# A minibinder for a plant leucine-rich repeat protein

The binder covers a surface near the end of the target chain, where a short helix and leucine-rich loops adjoin an exposed strand. The target is a leucine-rich repeat-containing N-terminal plant-type domain-containing protein from fabids.

Target sequence: MQALLAFKQGLVDDENSLLSWGREAQNKDCCQWAGVYCNNQTGHVIKLDLGDQSLQGKISPKLIHLQHLEYLNLSFNNFSWSKIPDFIGSLSNLIYLDLSYANFGGQIPNQLGNLTHLQYLDLSFNGYSVIAPENSCTKPQLAL

Starting binder: EDSLLARLLKALLEELNSDDFSGNNIHIVLYREDDDGHSRIIPKFIFREDEDNEEAIRKLKELFKKFKDENDDEDTEIEQRFIFVPRER

Backbone model:
Amino acid sequence: MQALLAFKQGLVDDENSLLSWGREAQNKDCCQWAGVYCNNQTGHVIKLDLGDQSLQGKISPKLIHLQHLEYLNLSFNNFSWSKIPDFIGSLSNLIYLDLSYANFGGQIPNQLGNLTHLQYLDLSFNGYSVIAPENSCTKPQLAL
Amino acid sequence: EDSLLARLLKALLEELNSDDFSGNNIHIVLYREDDDGHSRIIPKFIFREDEDNEEAIRKLKELFKKFKDENDDEDTEIEQRFIFVPRER
Repeated sequence: MQALLAFKQGLVDDENSLLSWGREAQNKDCCQWAGVYCNNQTGHVIKLDLGDQSLQGKISPKLIHLQHLEYLNLSFNNFSWSKIPDFIGSLSNLIYLDLSYANFGGQIPNQLGNLTHLQYLDLSFNGYSVIAPENSCTKPQLAL
Repeated sequence: EDSLLARLLKALLEELNSDDFSGNNIHIVLYREDDDGHSRIIPKFIFREDEDNEEAIRKLKELFKKFKDENDDEDTEIEQRFIFVPRER
């Protein structure tokens, strides 16, 4: 699934938690990838369970293409003070959303209120009042 | 077909973003609990005891009072919980 590969590409995966994603010929079926679960009848991706995988980076906007997603767990990762993307509210089939302990920053997007099927939401233990430091990693040696 | 939970979440997010809770680390868990023909939505708000939470709690209590008045003809109860935790043990 190209959306999942774009998601992987946007992350730093130092522990190779996503090693099974698209690296081998027998793993061309994304339904066999670690943390990816599909509907047995339709083959659509319905669950993405990536909690506590030591992932860093930002959520790729290409994830919006997983329109049938019902379960998303990205808890206990490090999204580097990035904002929870507005497009999460477009994943209208979500029933379960866990973004806790994931180092998100900024404000919680109002678009999450569009998730009409939601039955569980955990946004706890992030830094929503914290603005990510601009260029903190790109100007360590510049003397001003 | 907005569910009651989705309507509540929308009202909560409008309040939280309009009032700027940026100085408070607001911890929100929302879940639906079905118990033998009776449904509940349980919004849990986790506050640290060593922070100034008075205004946030007041605003949330007003929001739930208004929301329940406007949506009280549903078969689902809303039982908000305010949980206070000490700083780290």

The 89-residue binder lays its first helix across target I108, L112 and G113, and pairs its first strand with the target backbone from Q119 to L123. Every residue numbered above 100 belongs to the target.

All structures and binding outcomes here are predictions, untested by experiment. Each design mutates the working design, the best so far, and only improvements carry forward.

## K10S and N25D

Problem: What follows from shortening helix residue K10 and making loop residue N25 acidic?

Solution: Predicted binding weakens. K10 rested against target G113 and N25 hydrogen-bonded to the N126 backbone. The mutant cannot be placed reliably, so neither mutation can be singled out.

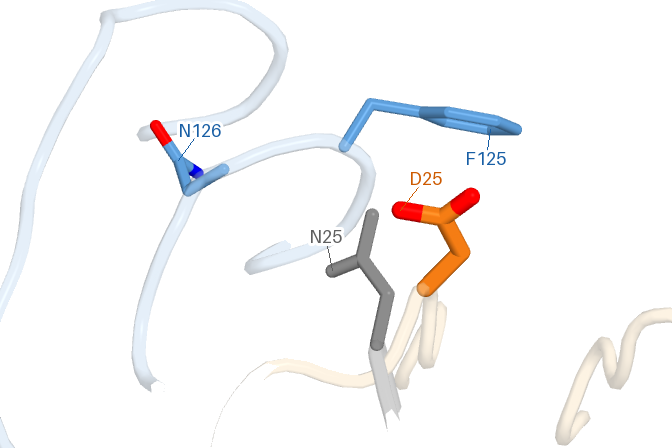
N25D, overlaid on the earlier pose near target F125 and N126, with the old side chain gray, the new orange and target residues blue. These views use one predicted model apiece and draw its polar contacts as dashes; only those that persist from model to model count as bonds in the text.

## I28L

Problem: Does moving a side-chain branch in the first strand matter?

Solution: The modelled interface improves, and I28L enters the working design. Both residues make the same backbone hydrogen bond with target L123, leaving the gain unexplained.

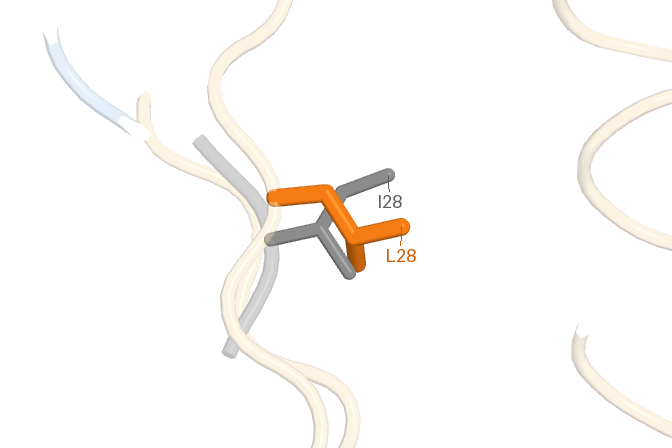
I28L, with no target residue near enough to draw.

## L9E and N17R

Problem: How do two new charges on the helix fare?

Solution: The design is predicted to bind far more weakly, with no dependable placement. L9 nestled against target L112, G113 and L121, while N17 hydrogen-bonded to N110 and the I108 backbone. Glutamate probably suits that greasy patch poorly, and arginine may overshoot asparagine's partners.

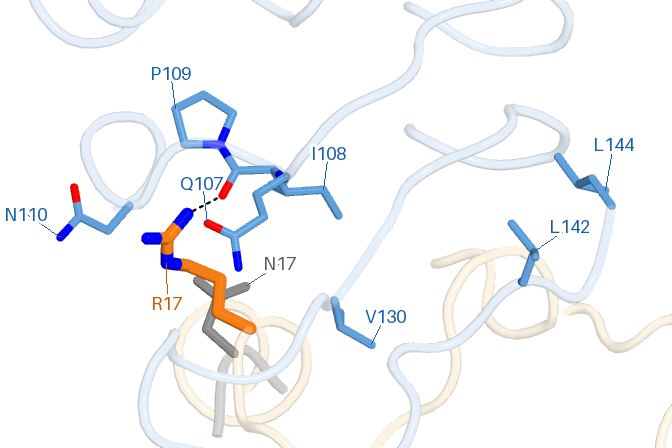
N17R amid target Q107, I108, P109 and N110.

## H27K

Problem: What happens when lysine replaces the strand's histidine?

Solution: The modelled interface deteriorates. Lysine still touches target S124 and F125 but loses histidine's hydrogen bond to the F125 backbone, a likely cause.

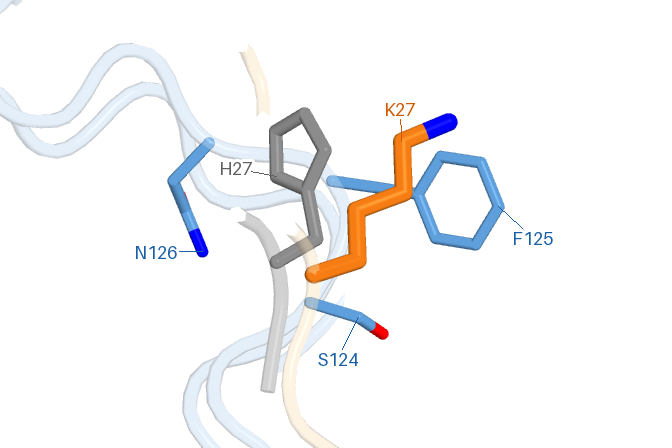
H27K beside target S124, F125 and N126.

## L30K

Problem: What does a charge do at strand position 30?

Solution: Weaker binding is predicted. The backbone bond with target L121 survives, but the binder shifts and its N17 loses a hydrogen bond to N110. A charge beside nonpolar L121 may be unwelcome.

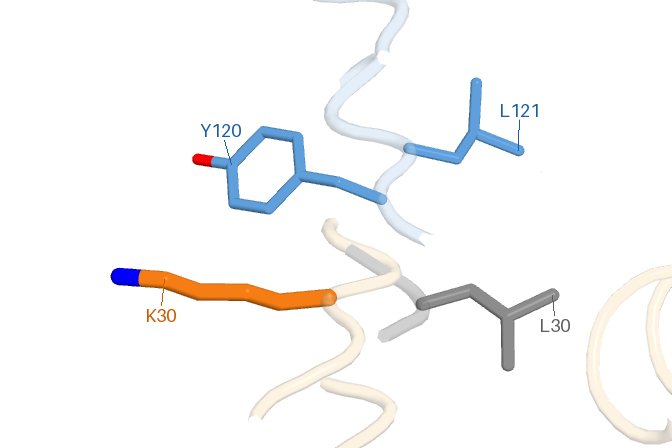
L30K near target Y120 and L121.

## E14K and V29K

Problem: What comes of adding lysines to both helix and strand?

Solution: This design is predicted to bind more tightly, and both mutations are kept. Position 14 only grazes target N110, before and after. Where V29 touched D122, K29 also lies against Y120 and hydrogen-bonds to it. The binder shifts, and its L28 gains a backbone bond with S124. Lysine's reach and charge near acidic D122 may help, though V29K is not tested alone.

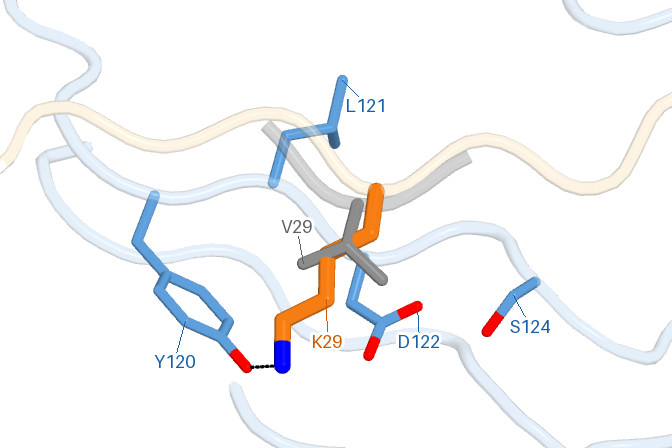
V29K with target Y120, L121, D122 and S124.

## K14R and L28K

Problem: How does the binder respond to arginine at helix position 14 and lysine at strand position 28?

Solution: The modelled interface deteriorates sharply, leaving no trustworthy pose. K14 merely brushed target N110, whereas L28 paired with the L123 and S124 backbones. Charging position 28 is therefore the likelier, though unproven, cause.

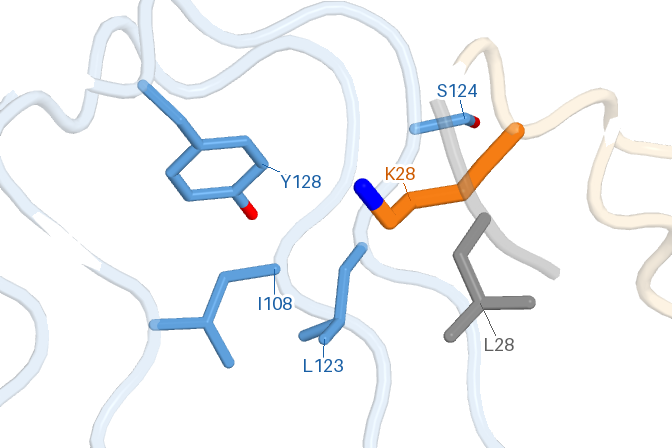
L28K among target I108, L123, S124 and Y128.

## K29Y

Problem: What does an aromatic ring do at strand position 29?

Solution: Predicted binding becomes much weaker. Tyrosine still touches target Y120 but gives up the hydrogen bond and the D122 contact. The binder moves, and I46 in its second strand leaves F125. The site seems to prefer a flexible, positive side chain.

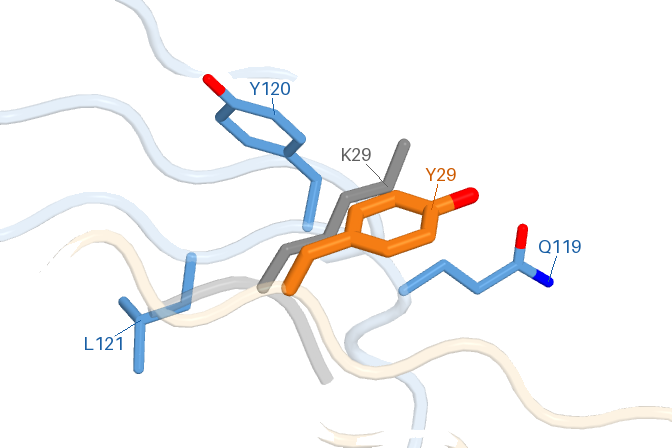
K29Y near target Q119, Y120 and L121, with the old binder overlaid on the new pose.

## H27K and R32K

Problem: What results from lysines at both ends of the pairing segment?

Solution: The design is expected to bind far more weakly. K32 preserves arginine's backbone bond and packing with target Q119, while K27 again loses the bond to F125. That loss plausibly contributes, but the contacts do not explain the steeper decline this time.

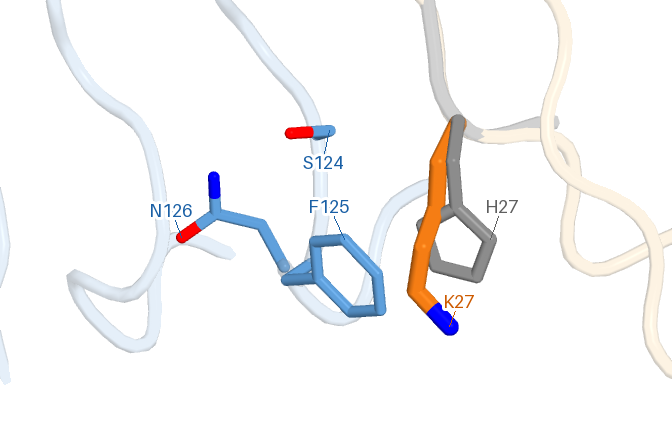
H27K alongside target S124, F125 and N126.

## N25L and R32K

Problem: What if R32K instead accompanies a leucine in the loop?

Solution: The modelled interface deteriorates greatly. N25 skimmed target N126 and S129, but leucine finds no lasting partner, and K32 keeps only the backbone bond with Q119. In the shifted pose, binder H27 loses its hold on F125 and L28 its bond with S124, suggesting that this end of the strand loosens.

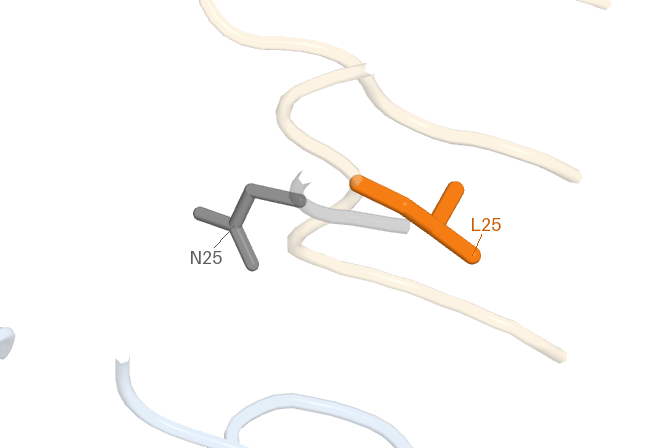
N25L, with the old binder overlaid on the new pose and no target residue within drawing range.

## A6L and L30M

Problem: How do nonpolar swaps in helix and strand play out?

Solution: Predicted binding is about unchanged, so the working design stays. L6 adds target G113 to alanine's T116 contact, and M30 retains the backbone bond with L121. Binder N25 gains a hydrogen bond to the Y128 backbone while S3 loses its bond to T116, perhaps an even trade.

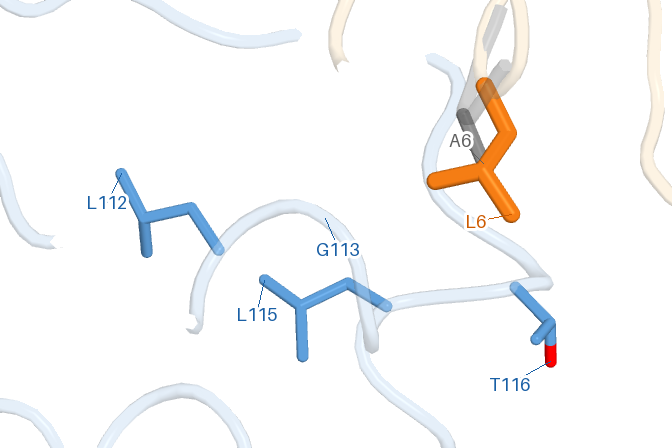
A6L beside target L112, G113, L115 and T116.

## N17E and Y31K

Problem: What is the effect of an acid on the helix and a base on the strand?

Solution: Much weaker binding is predicted. E17 still bonds to target N110 but not to the I108 backbone, possibly because glutamate lacks asparagine's amide donor. K31 touches Y120, as tyrosine did, though without a ring. The binder shifts, bringing its L30 against L121 but breaking L28's bond with S124. Either mutation could be responsible.

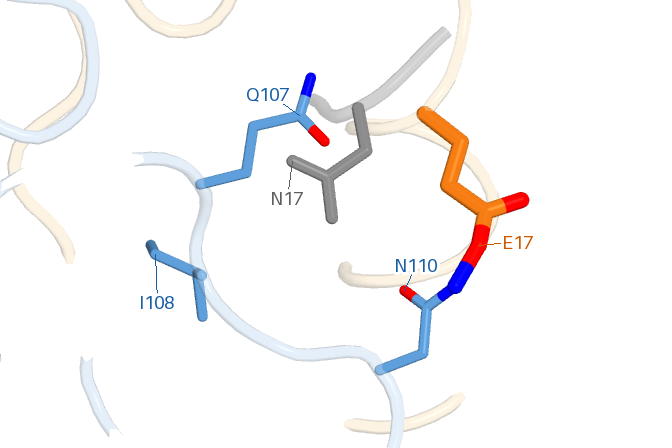
N17E near target Q107, I108 and N110.

## S3W and K10N

Problem: What do tryptophan in the opening loop and asparagine on the helix change?

Solution: The modelled interface deteriorates. W3 loses serine's hydrogen bond to the target T116 backbone, and N10 only brushes N110 and G113, where lysine sat against G113. As the binder moves, its L5 leaves Q119. Both mutations may loosen the helix's hold.

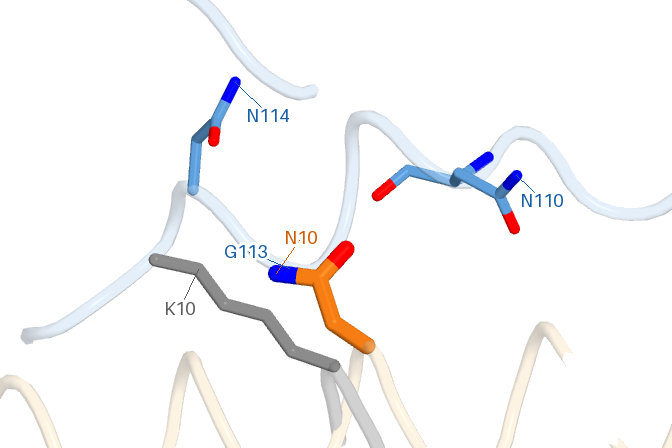
K10N facing target N110, G113 and N114.

## L30F

Problem: How does a larger hydrophobic residue fare at strand position 30?

Solution: The design is predicted to bind far more weakly. Phenylalanine keeps the backbone bond with target L121 and even adds packing there, so the contacts offer no explanation. Its rigid ring may fit awkwardly.

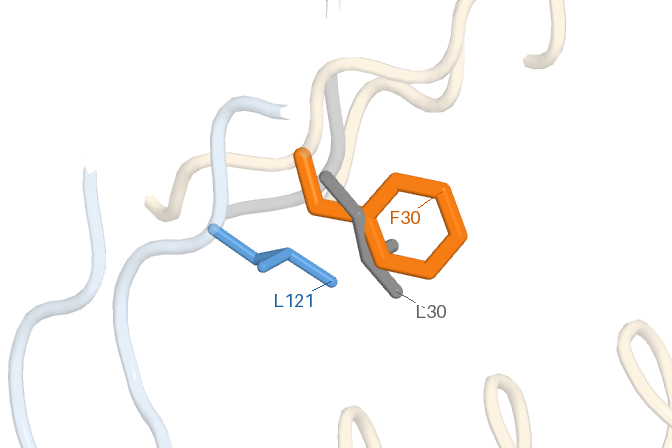
L30F next to target L121.

## H27S and R32K

Problem: What happens with serine at strand position 27 alongside R32K?

Solution: The modelled interface holds roughly level, and neither mutation is kept. Despite a shift, K32 maintains arginine's contacts with target Q119. S27 stops packing against F125 but retains the S124 contact and the hydrogen bond to the F125 backbone. Lysine did the reverse at F125, suggesting that the bond matters more than the packing.

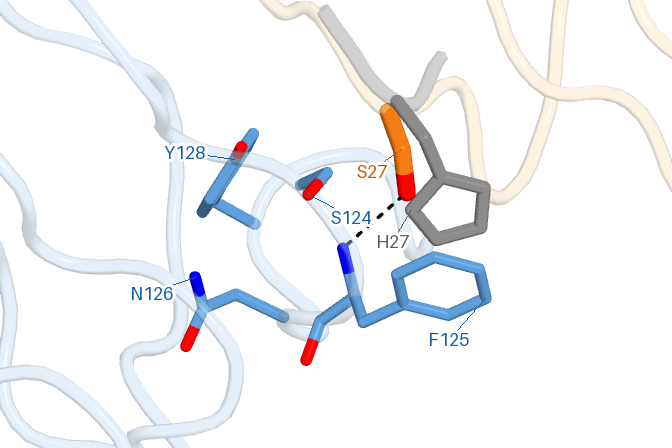
H27S with target S124, F125, N126 and Y128.

## D2T and H27S

Problem: What if H27S comes with threonine in the opening loop?

Solution: Predicted binding stays much the same, and the working design stands. The pose shifts, but T2 touches target T116 as aspartate did. S27 again keeps the bond to F125, supporting the same inference.

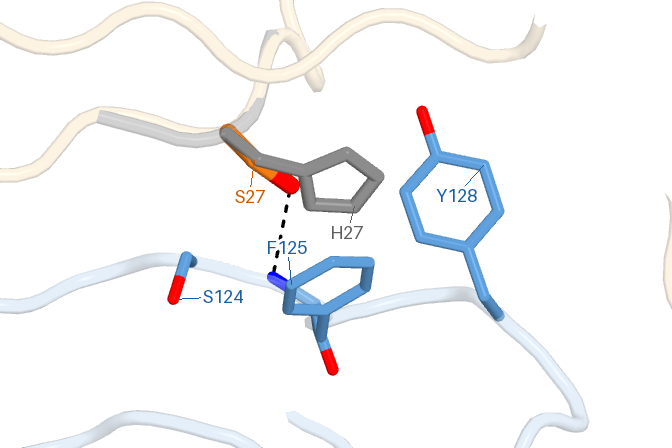
H27S near target S124, F125 and Y128, with the old binder overlaid on the new pose.

## A6K and L30A

Problem: What follows from charging helix position 6 and trimming strand position 30?

Solution: The modelled interface deteriorates severely, and the binder's placement becomes uncertain. A6 sat against target T116, and L30 paired with L121. Lysine may crowd the helix contact, or alanine may leave too little nonpolar bulk on the strand.

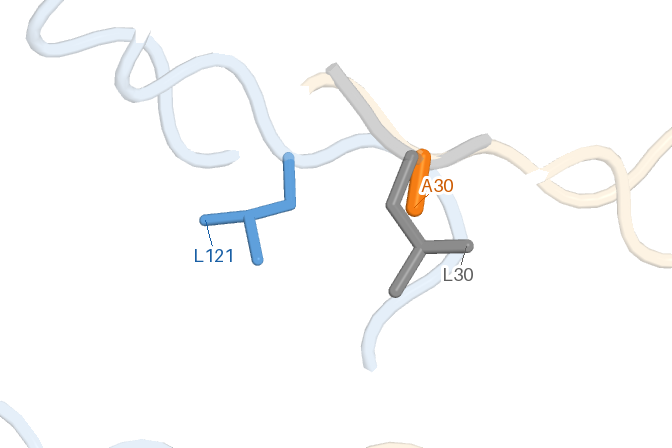
L30A beside target L121.

## L5F and E88R

Problem: How do a ring on the helix and a charge reversal in the binder's tail fare?

Solution: Tighter binding is predicted, and both mutations join the working design. In a shifted pose, F5 keeps leucine's contacts with target L118 and Q119 and also reaches Y120. Position 88 has no persistent target partner either way. Added aromatic packing is a plausible reason, although neither mutation is isolated.

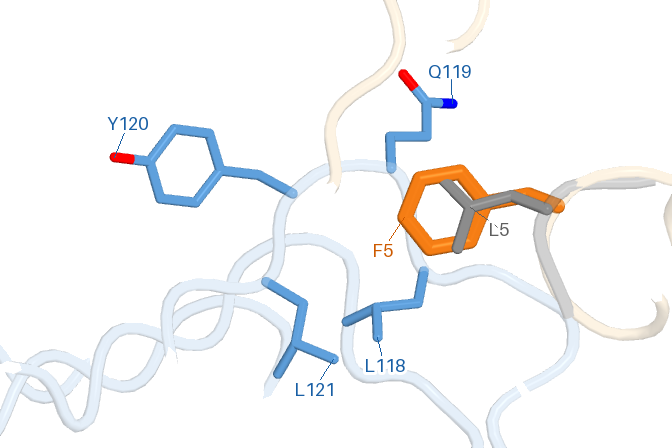
L5F among target L118, Q119, Y120 and L121.

## A6S and R32K

Problem: What does a hydroxyl at helix position 6 do together with R32K?

Solution: The modelled interface is essentially unchanged, and neither mutation carries forward. Serine trades alanine's packing against target T116 for glancing contacts with G113, L115 and T116. K32 preserves both interactions with Q119.

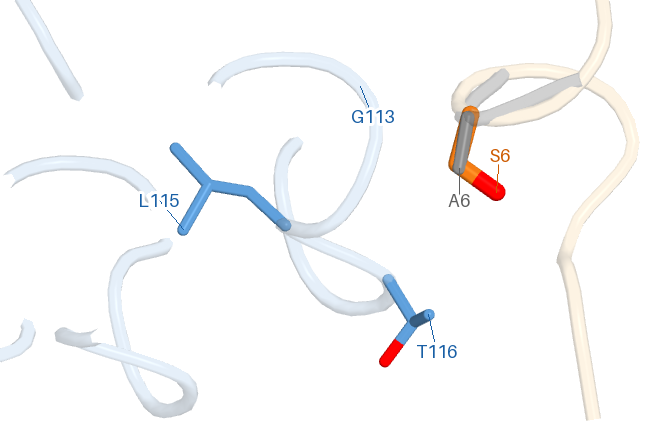
A6S near target G113, L115 and T116.

## What this target wants from a binder

The best design carries L5F, E14K, I28L, V29K and E88R. Its complex is modelled with confidence, and it is predicted to bind far more tightly than the start.

Final binder: EDSLFARLLKALLKELNSDDFSGNNIHLKLYREDDDGHSRIIPKFIFREDEDNEEAIRKLKELFKKFKDENDDEDTEIEQRFIFVPRRR

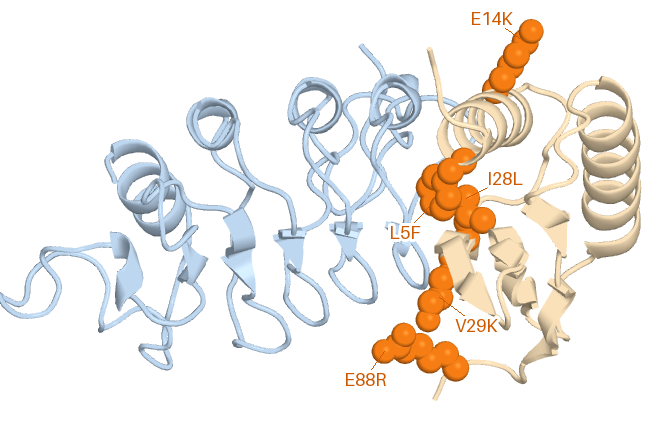
The final complex, with the target pale blue, the binder pale orange and mutated side chains as orange spheres.

The predictions favor a binder strand whose positions 28, 30 and 32 pair with the target backbone between Q119 and S124. Side chains still matter: leucine suits 28, and leucine or perhaps methionine suits 30. Histidine or serine at 27 bonds to the F125 backbone, lysine at 29 spans Y120 and D122, and tyrosine at 31 rests against Y120.

On the helix side, the favored design has phenylalanine at 5 reaching target Y120, leucines at 9 and 13 covering the patch around L112, and lysine at 10 against G113. Serine at 3 and asparagine at 17 supply flanking hydrogen bonds.

The predictions disfavor lysine at 27 or 30, tyrosine at 29 and phenylalanine at 30. Charges at 6, 9, 17, 28 or 31 and replacements of S3, K10 or N25 also look risky, though that evidence comes only from paired mutations.